# Side-chain substitutions in a minibinder against a Streptomyces STAS domain

The site on this STAS domain-containing protein from Streptomyces posed a mixed chemical problem. Its helices and loops placed leucines, valines and isoleucines beside hydroxyl groups and charges of both signs, so a binder had to cover nonpolar surface without stranding polar groups away from water.

Target sequence: MLHVTDRAGDHVTATLPEDVDLDTTPGLRALGDRMIDEGCRHLTLDASRVAVLDSTGITALIAWYQRLVALDGSLTVTGLSEHLSALLVRLGLHGVITEPDAPVTDPAGGV

Starting sequence of the 70-residue minibinder: PEKMTEKQKKEFRKFMKKGFKEYLKVPKKQIWVLTKEKLENFIDYLIDTFPFEIALKFGEEFFKYLIENQ

Backbone model:
Amino acid sequence: MLHVTDRAGDHVTATLPEDVDLDTTPGLRALGDRMIDEGCRHLTLDASRVAVLDSTGITALIAWYQRLVALDGSLTVTGLSEHLSALLVRLGLHGVITEPDAPVTDPAGGV
Amino acid sequence: PEKMTEKQKKEFRKFMKKGFKEYLKVPKKQIWVLTKEKLENFIDYLIDTFPFEIALKFGEEFFKYLIENQ
Repeated sequence: MLHVTDRAGDHVTATLPEDVDLDTTPGLRALGDRMIDEGCRHLTLDASRVAVLDSTGITALIAWYQRLVALDGSLTVTGLSEHLSALLVRLGLHGVITEPDAPVTDPAGGV
Repeated sequence: PEKMTEKQKKEFRKFMKKGFKEYLKVPKKQIWVLTKEKLENFIDYLIDTFPFEIALKFGEEFFKYLIENQ
């Protein structure tokens, strides 16, 4: 379920579920499309919990991107794995993928 | 961690190129447009990420979306 965590003007922040796939995407698309219909222009999706993103999930992201860009808005997806982020960049959606330049990888406890 | 055989990769590329030819016939009204370069990157991703049958379904759904939503 797409969960709205913040709304400020035409900006909405929401969290993607762990599974973004054939079973969940129809509901996600409906909610995202509704938010855009209601005036959302800048949609930020927290994908840090996403474990599964299949073909239907990627097409949903493209659909929202196209709608938002056509309305002079933006789609931003944060917290995606590097693998999935690289894909979206290669599909020409690099303005979609934003990692704030700053996360310190924990120097971790890898010895 | 998927594996396609070389035969499956060849069939998959052929399938995707066929879908791209259909996509090119449709007037483009959307701001995001699939180019040959983006297609090749997408094909490589699908080959590296999914089993053959899943990649075929993904590719089919992708072109269906793009063609129907112009």

All structures and outcomes were computed, and none was confirmed by experiment. Each variant was made from the best design so far, called the baseline, and compared with it. The starting design could not be placed on the target with confidence.

## 1. N41D/F58D

With N41D/F58D in place, the binder was predicted to outbind the starting design, and it became the baseline. A defined pose emerged in which Asp41, on the binder's second helix, formed a salt bridge with target Arg90. Asp58, on the third helix, hydrogen-bonded to target Ser55 despite lying near the like charge of target Asp54. Either new carboxylate could have helped to fix the pose.

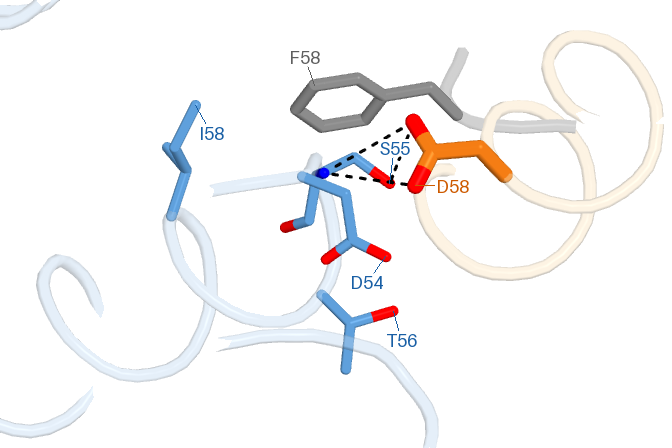
F58D with the old side chain in gray, the new one in orange, and target Asp54, Ser55, Thr56 and Ile58 in blue. Here and below, any dashes link polar atoms that lie close in one sampled model; the text counts only contacts that most of the models share.

## 2. K57A/D58E

K57A/D58E was computed to be favorable for binding and was carried forward. Binder Ala57 gave up the contact that lysine had made with target Leu22, while Glu58 reproduced the aspartate's interactions with target Asp54 and Ser55. These contacts did not explain the gain.

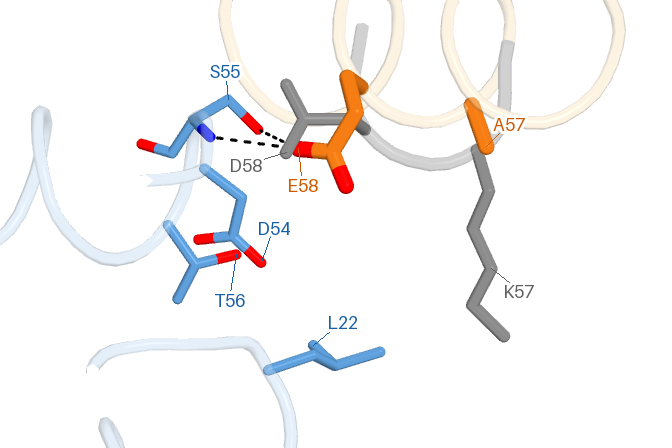
K57A/D58E beside target Leu22, Asp54, Ser55 and Thr56.

## 3. T49N/E58D

T49N/E58D was likely a setback for predicted binding, and the baseline stood. Binder Thr49, on the second helix, had rested against target Val52, whereas asparagine only grazed target His83. Asp58 kept the existing hydrogen bonds and added one to target Thr56, and some nonpolar contacts formed elsewhere. Losing the threonine's packing may have outweighed these additions, although the two substitutions were not separated.

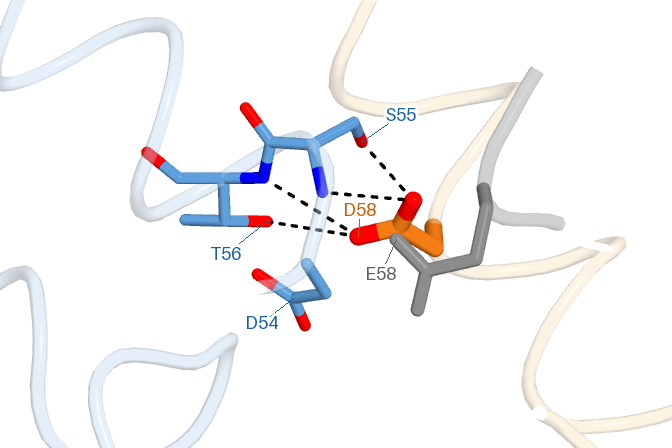
E58D beside target Asp54, Ser55 and Thr56.

## 4. F42E/E61D

As far as modelled binding went, F42E/E61D was highly detrimental and was dropped. Binder Phe42 had packed against target Ser55 and Ile58, while Glu61 had only brushed that serine. The variant had no reliable pose. Placing a carboxylate where a nonpolar ring had been covered was the more plausible cause, given the cost of stripping water from a charge.

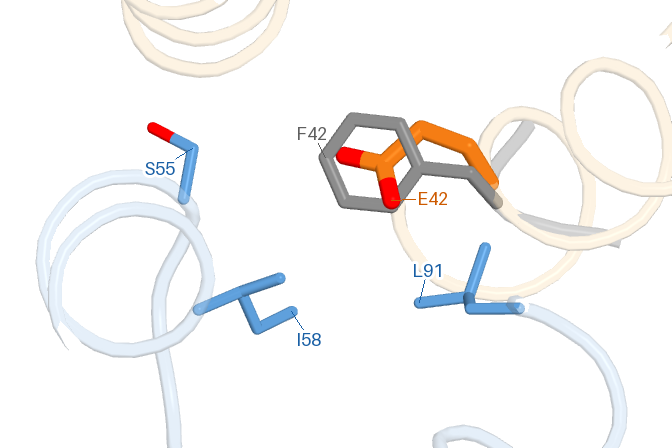
F42E laid onto the earlier design's pose, with target Ser55, Ile58 and Leu91.

## 5. W32Y/P51D

The W32Y/P51D substitutions severely compromised predicted affinity and were not kept. Binder Trp32, in a loop, had lain against target Ile62 and Gln66 and hydrogen-bonded to the backbone of target Leu91. Binder Pro51, in another loop, had made no lasting contact. The complex could no longer be modelled confidently, perhaps because tyrosine could not reproduce the indole's fit, or because removing proline loosened its loop.

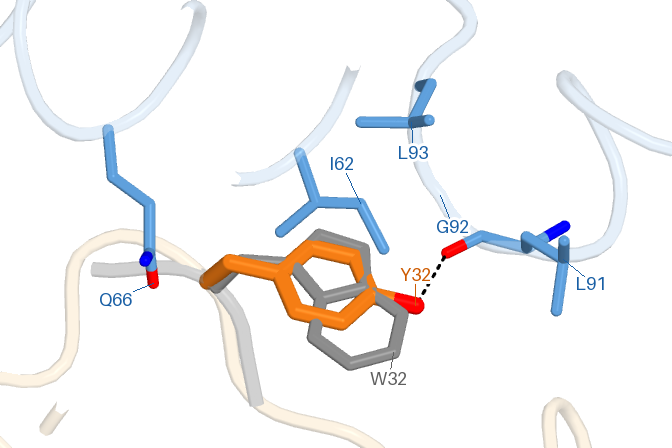
W32Y with target Ile62, Gln66, Leu91, Gly92 and Leu93.

## 6. F42L/E58N

With F42L/E58N in place, the binder was predicted to outbind the baseline by a wide margin and replaced it. Binder Leu42 stayed against target Ser55 but no longer reached Ile58. Asn58 hydrogen-bonded to target Asp54, where glutamate had brought a like charge. Binder Ile31, Trp32 and Leu46 also gained packing against target Tyr65, Leu93 and Ser55, respectively. The smaller nonpolar residue may have let the surfaces settle together, but its share could not be separated from that of the amide.

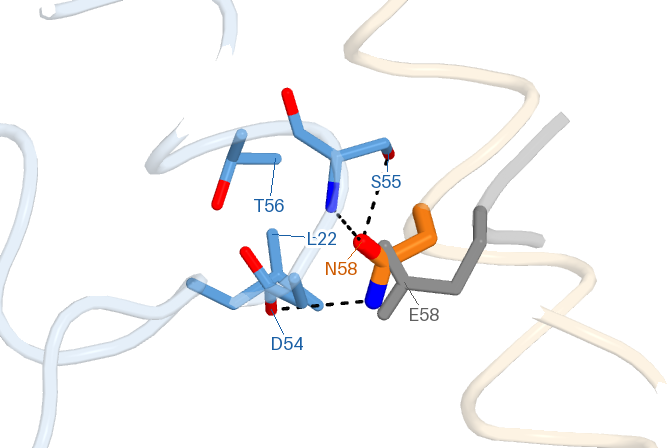
E58N beside target Leu22, Asp54, Ser55 and Thr56.

## 7. W32V/K38F

W32V/K38F was computed to be strongly unfavorable for binding and was discarded. Binder Trp32 had spanned target Ile62, Gln66 and Leu93, and Lys38, on the second helix, had leaned on target Leu91. No dependable pose remained. Valine lacked both the reach and the side-chain hydrogen-bond donor of tryptophan, and a rigid ring at position 38 may also have crowded the same patch.

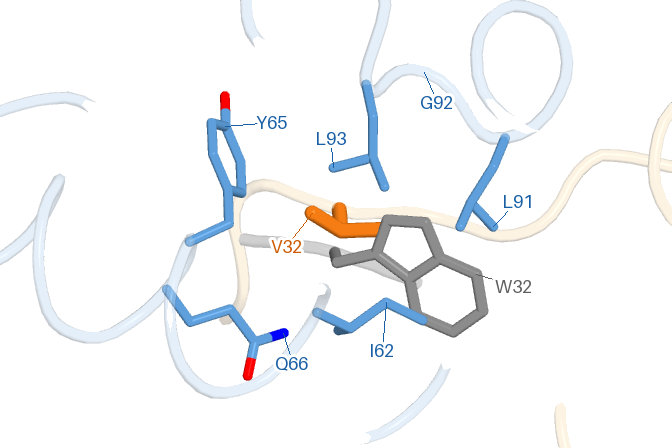
W32V with target Ile62, Tyr65, Gln66, Leu91 and Leu93.

## 8. K38M

K38M was likely a wash for predicted binding, so lysine was retained. Binder Met38 lay against target Leu91 just as Lys38 had. This suggested that the contact used the lysine's hydrocarbon stem and had little need of its charge.

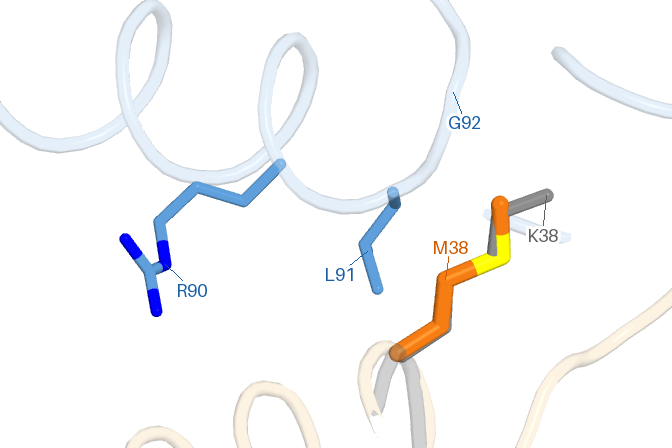
K38M beside target Arg90, Leu91 and Gly92.

## 9. F62N/Y65G

For modelled binding to the target, F62N/Y65G was very detrimental, and the baseline was unchanged. On the binder's third helix, Phe62 had covered target Ser55 and Thr59, and Tyr65 had covered target Thr59 and Ala63. Asn62 still met the serine and hydrogen-bonded to the threonine, which Gly65 scarcely reached. New contacts from binder Leu66 to target Thr59 and from binder Asn69 to target Arg29 did not compensate. Lost aromatic surface was a probable cause, and glycine may also have weakened the helix.

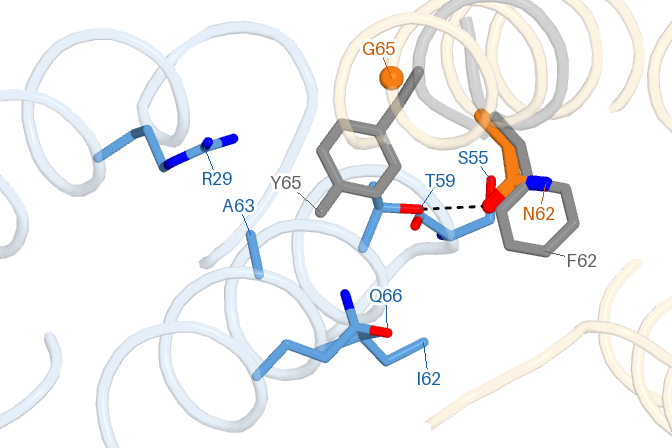
F62N/Y65G with target Arg29, Ser55, Thr59 and Ala63 among the residues drawn.

## 10. N58D

The N58D substitution boosted predicted affinity and entered the baseline. Binder Asp58 gave up the amide's hydrogen bond to target Asp54, but it bonded to the backbone and side chain of both Ser55 and Thr56 on the target. These residues began a helix, where exposed backbone NH groups tend to suit a carboxylate, and this pairing apparently outweighed the nearby like charge. Elsewhere, binder Gln30 gained a hydrogen bond to target Gln66, Leu42 reached target Leu91, and Leu46 moved from target Ser55 to Asp54. The result argued against charge removal alone as the explanation for variant 6.

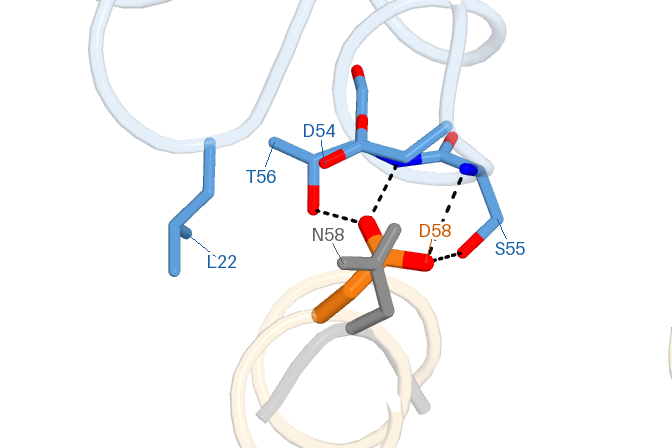
N58D beside target Leu22, Asp54, Ser55 and Thr56.

## 11. A57T/D58I

With A57T/D58I in place, the binder was predicted to fall far short of the baseline, which was retained. Binder Thr57 made fuller contact with target Leu22 than alanine had. Ile58 still packed against target Asp54 and Ser55, but every hydrogen bond at that position vanished, and binder Leu42, Leu46 and Glu61 each lost a contact. Covering the end of the target helix without satisfying its polar groups was the likely penalty.

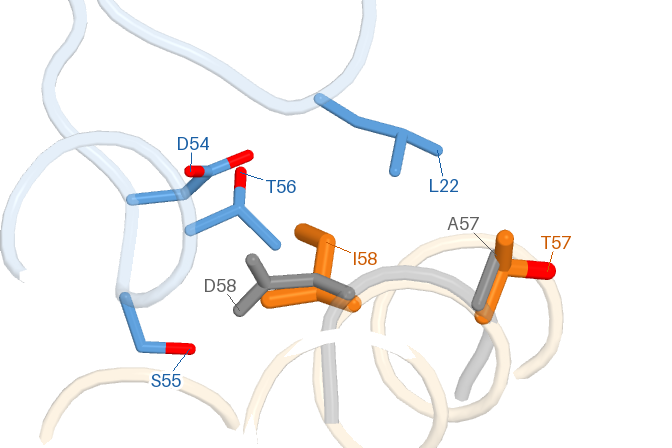
A57T/D58I beside target Leu22, Asp54, Ser55 and Thr56.

## 12. K38M

K38M, now made on the baseline carrying Asp58, was computed to be neutral for binding and was not adopted. Methionine again preserved the contact with target Leu91. Binder Gln30 lost its hydrogen bond to target Gln66 and Trp32 lost its contact with target Leu93, which suggested that neither interaction was decisive.

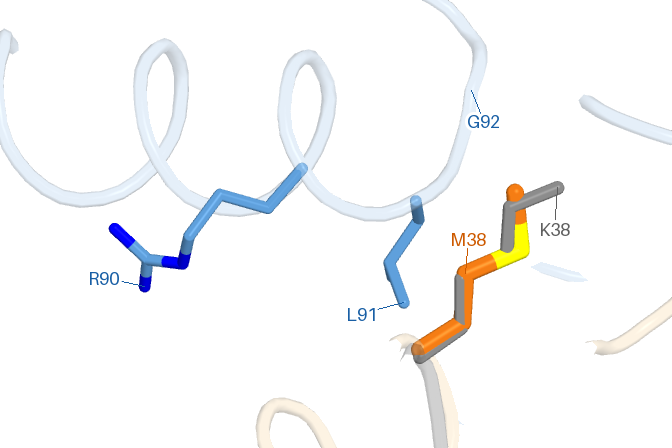
K38M with target Arg90, Leu91 and Gly92.

## 13. K38Q

K38Q was likely neither a gain nor a loss in predicted binding, and lysine stayed. Binder Gln38 kept the packing against target Leu91 and added a hydrogen bond to its backbone. That bond may simply have replaced one to water, leaving little net benefit.

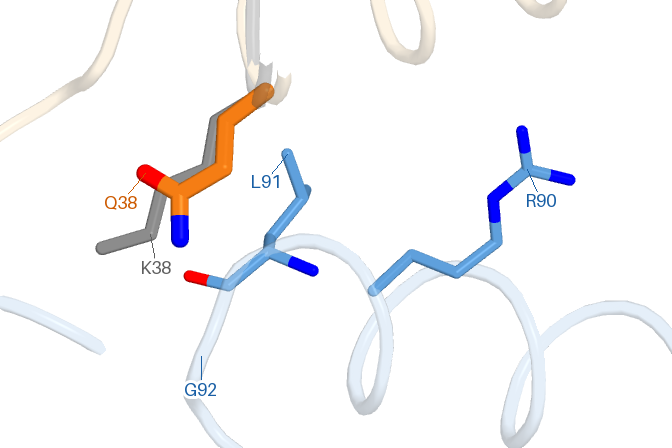
K38Q beside target Arg90, Leu91 and Gly92.

## 14. W32G

In terms of modelled binding, W32G was severely detrimental and was rejected. Binder Trp32 had packed against target Ile62 and Leu93 and hydrogen-bonded to target Gln66 and Leu91, whereas glycine only skimmed Gln66. Its binder neighbors Gln30 and Ile31 also lost contacts with target Gln66 and Tyr65, respectively. This single substitution isolated the importance of the tryptophan, which appeared to anchor the whole loop, in keeping with variants 5 and 7.

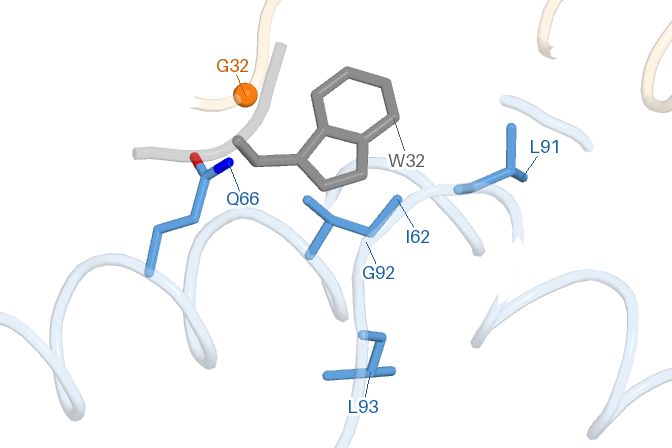
W32G with target Ile62, Gln66, Leu91, Gly92 and Leu93.

## 15. F62S/Y65E

The F62S/Y65E substitutions sharply reduced predicted affinity and were set aside. The binder's two rings had covered target Ser55, Thr59 and Ala63, but neither replacement held a persistent contact. The pose shifted, and binder Gln30, Ile31 and Leu46 lost interactions as well. Together with variant 9, this suggested that this face of the target helix needed broad side chains, although neither ring was tested alone.

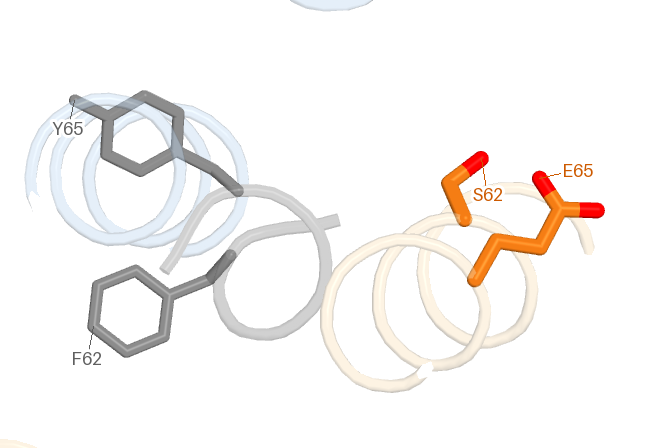
F62S/Y65E, with the earlier binder laid onto the variant's pose.

## 16. L46R

With L46R in place, the binder was expected to underperform the baseline greatly, so leucine was kept. Binder Leu46, on the second helix, had packed against target Asp54. Arginine made only glancing contact with target Asp54 and Ser55 and formed no salt bridge, despite its complementary charge. Binder Gln30, Leu42 and Glu61 each lost a contact, suggesting that the long, charged side chain disturbed the wider fit.

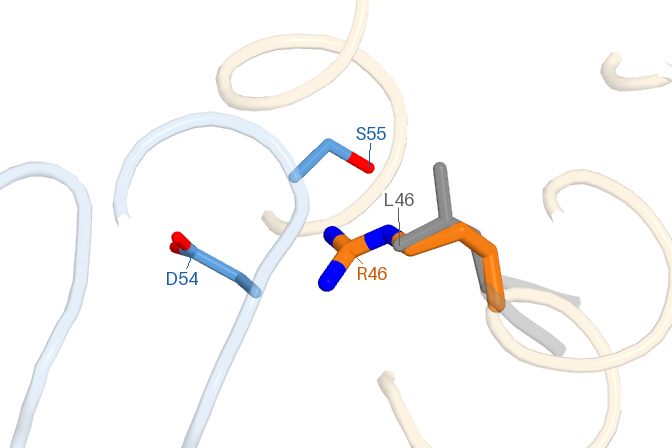
L46R beside target Asp54 and Ser55.

## 17. K38L/Y45I

K38L/Y45I was computed to be highly unfavorable for binding and was not carried forward. On the binder's second helix, Tyr45 had lain against target His83, Leu84 and Leu87 while hydrogen-bonding to the backbone of target Leu53, and Lys38 had touched target Leu91. The variant could not be placed reliably. Because position 38 had tolerated methionine and glutamine, losing the tyrosine's ring and hydroxyl was the likelier cause, though an effect of the branched leucine was not excluded.

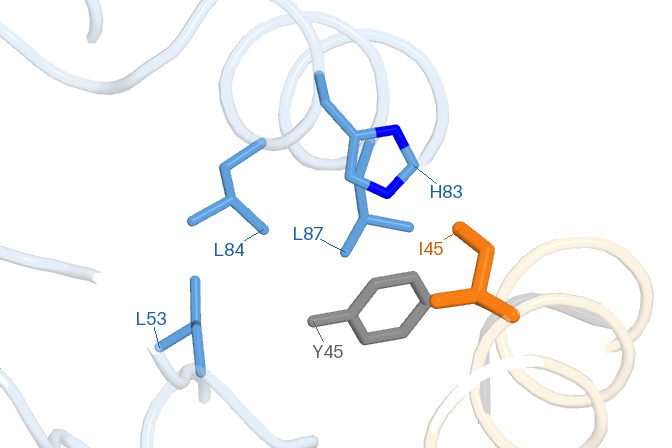
Y45I laid onto the earlier design's pose, with target Leu53, His83, Leu84 and Leu87.

## The best design and what the target favored

Variant 10 was the best design overall, differing from the start by N41D/F42L/K57A/F58D. Its predicted binding was far better than that of the start, and its interface was modelled with confidence.

Final sequence: PEKMTEKQKKEFRKFMKKGFKEYLKVPKKQIWVLTKEKLEDLIDYLIDTFPFEIALADGEEFFKYLIENQ

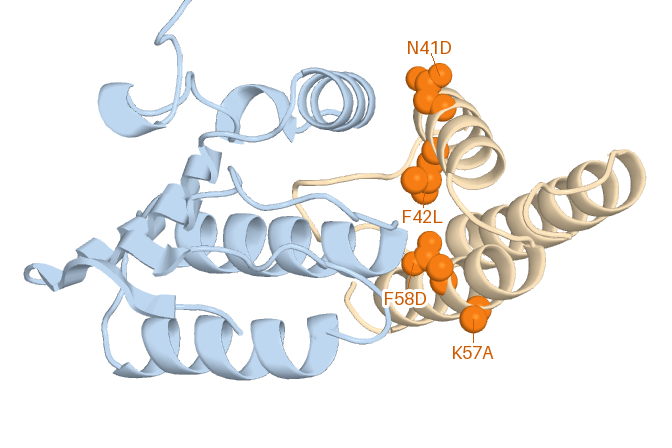
The whole final complex, with the target in pale blue, the binder in pale orange, and side chains that differ from the start as orange spheres.

The predictions favored an interface carried by large aromatic side chains on the binder. The clearest case was Trp32, which combined packing against target Ile62 and Leu93 with a hydrogen bond to the target backbone. Paired substitutions also supported Tyr45 against target His83, Leu84 and Leu87, and Phe62 with Tyr65 around target Thr59.

At the polar center of the site, the predictions favored a hydrogen-bond acceptor at binder position 58, facing target Ser55 and Thr56, with aspartate ahead of asparagine. Nearby they favored nonpolar residues at binder positions 42 and 46, both leucine in the best design. Binder Leu42, Ala57 and Asp41, the partner of target Arg90, each arrived in a beneficial pair, so their individual value remained uncertain. Position 38 accepted lysine, methionine or glutamine about equally.

The predictions disfavored variants that shrank the aromatic anchors, put a charge at binder position 42 or 46, or made position 58 nonpolar. Charge alone was a poor guide near target Asp54, where an aspartate with hydrogen-bond partners was favored and an arginine in place of a packed leucine was not.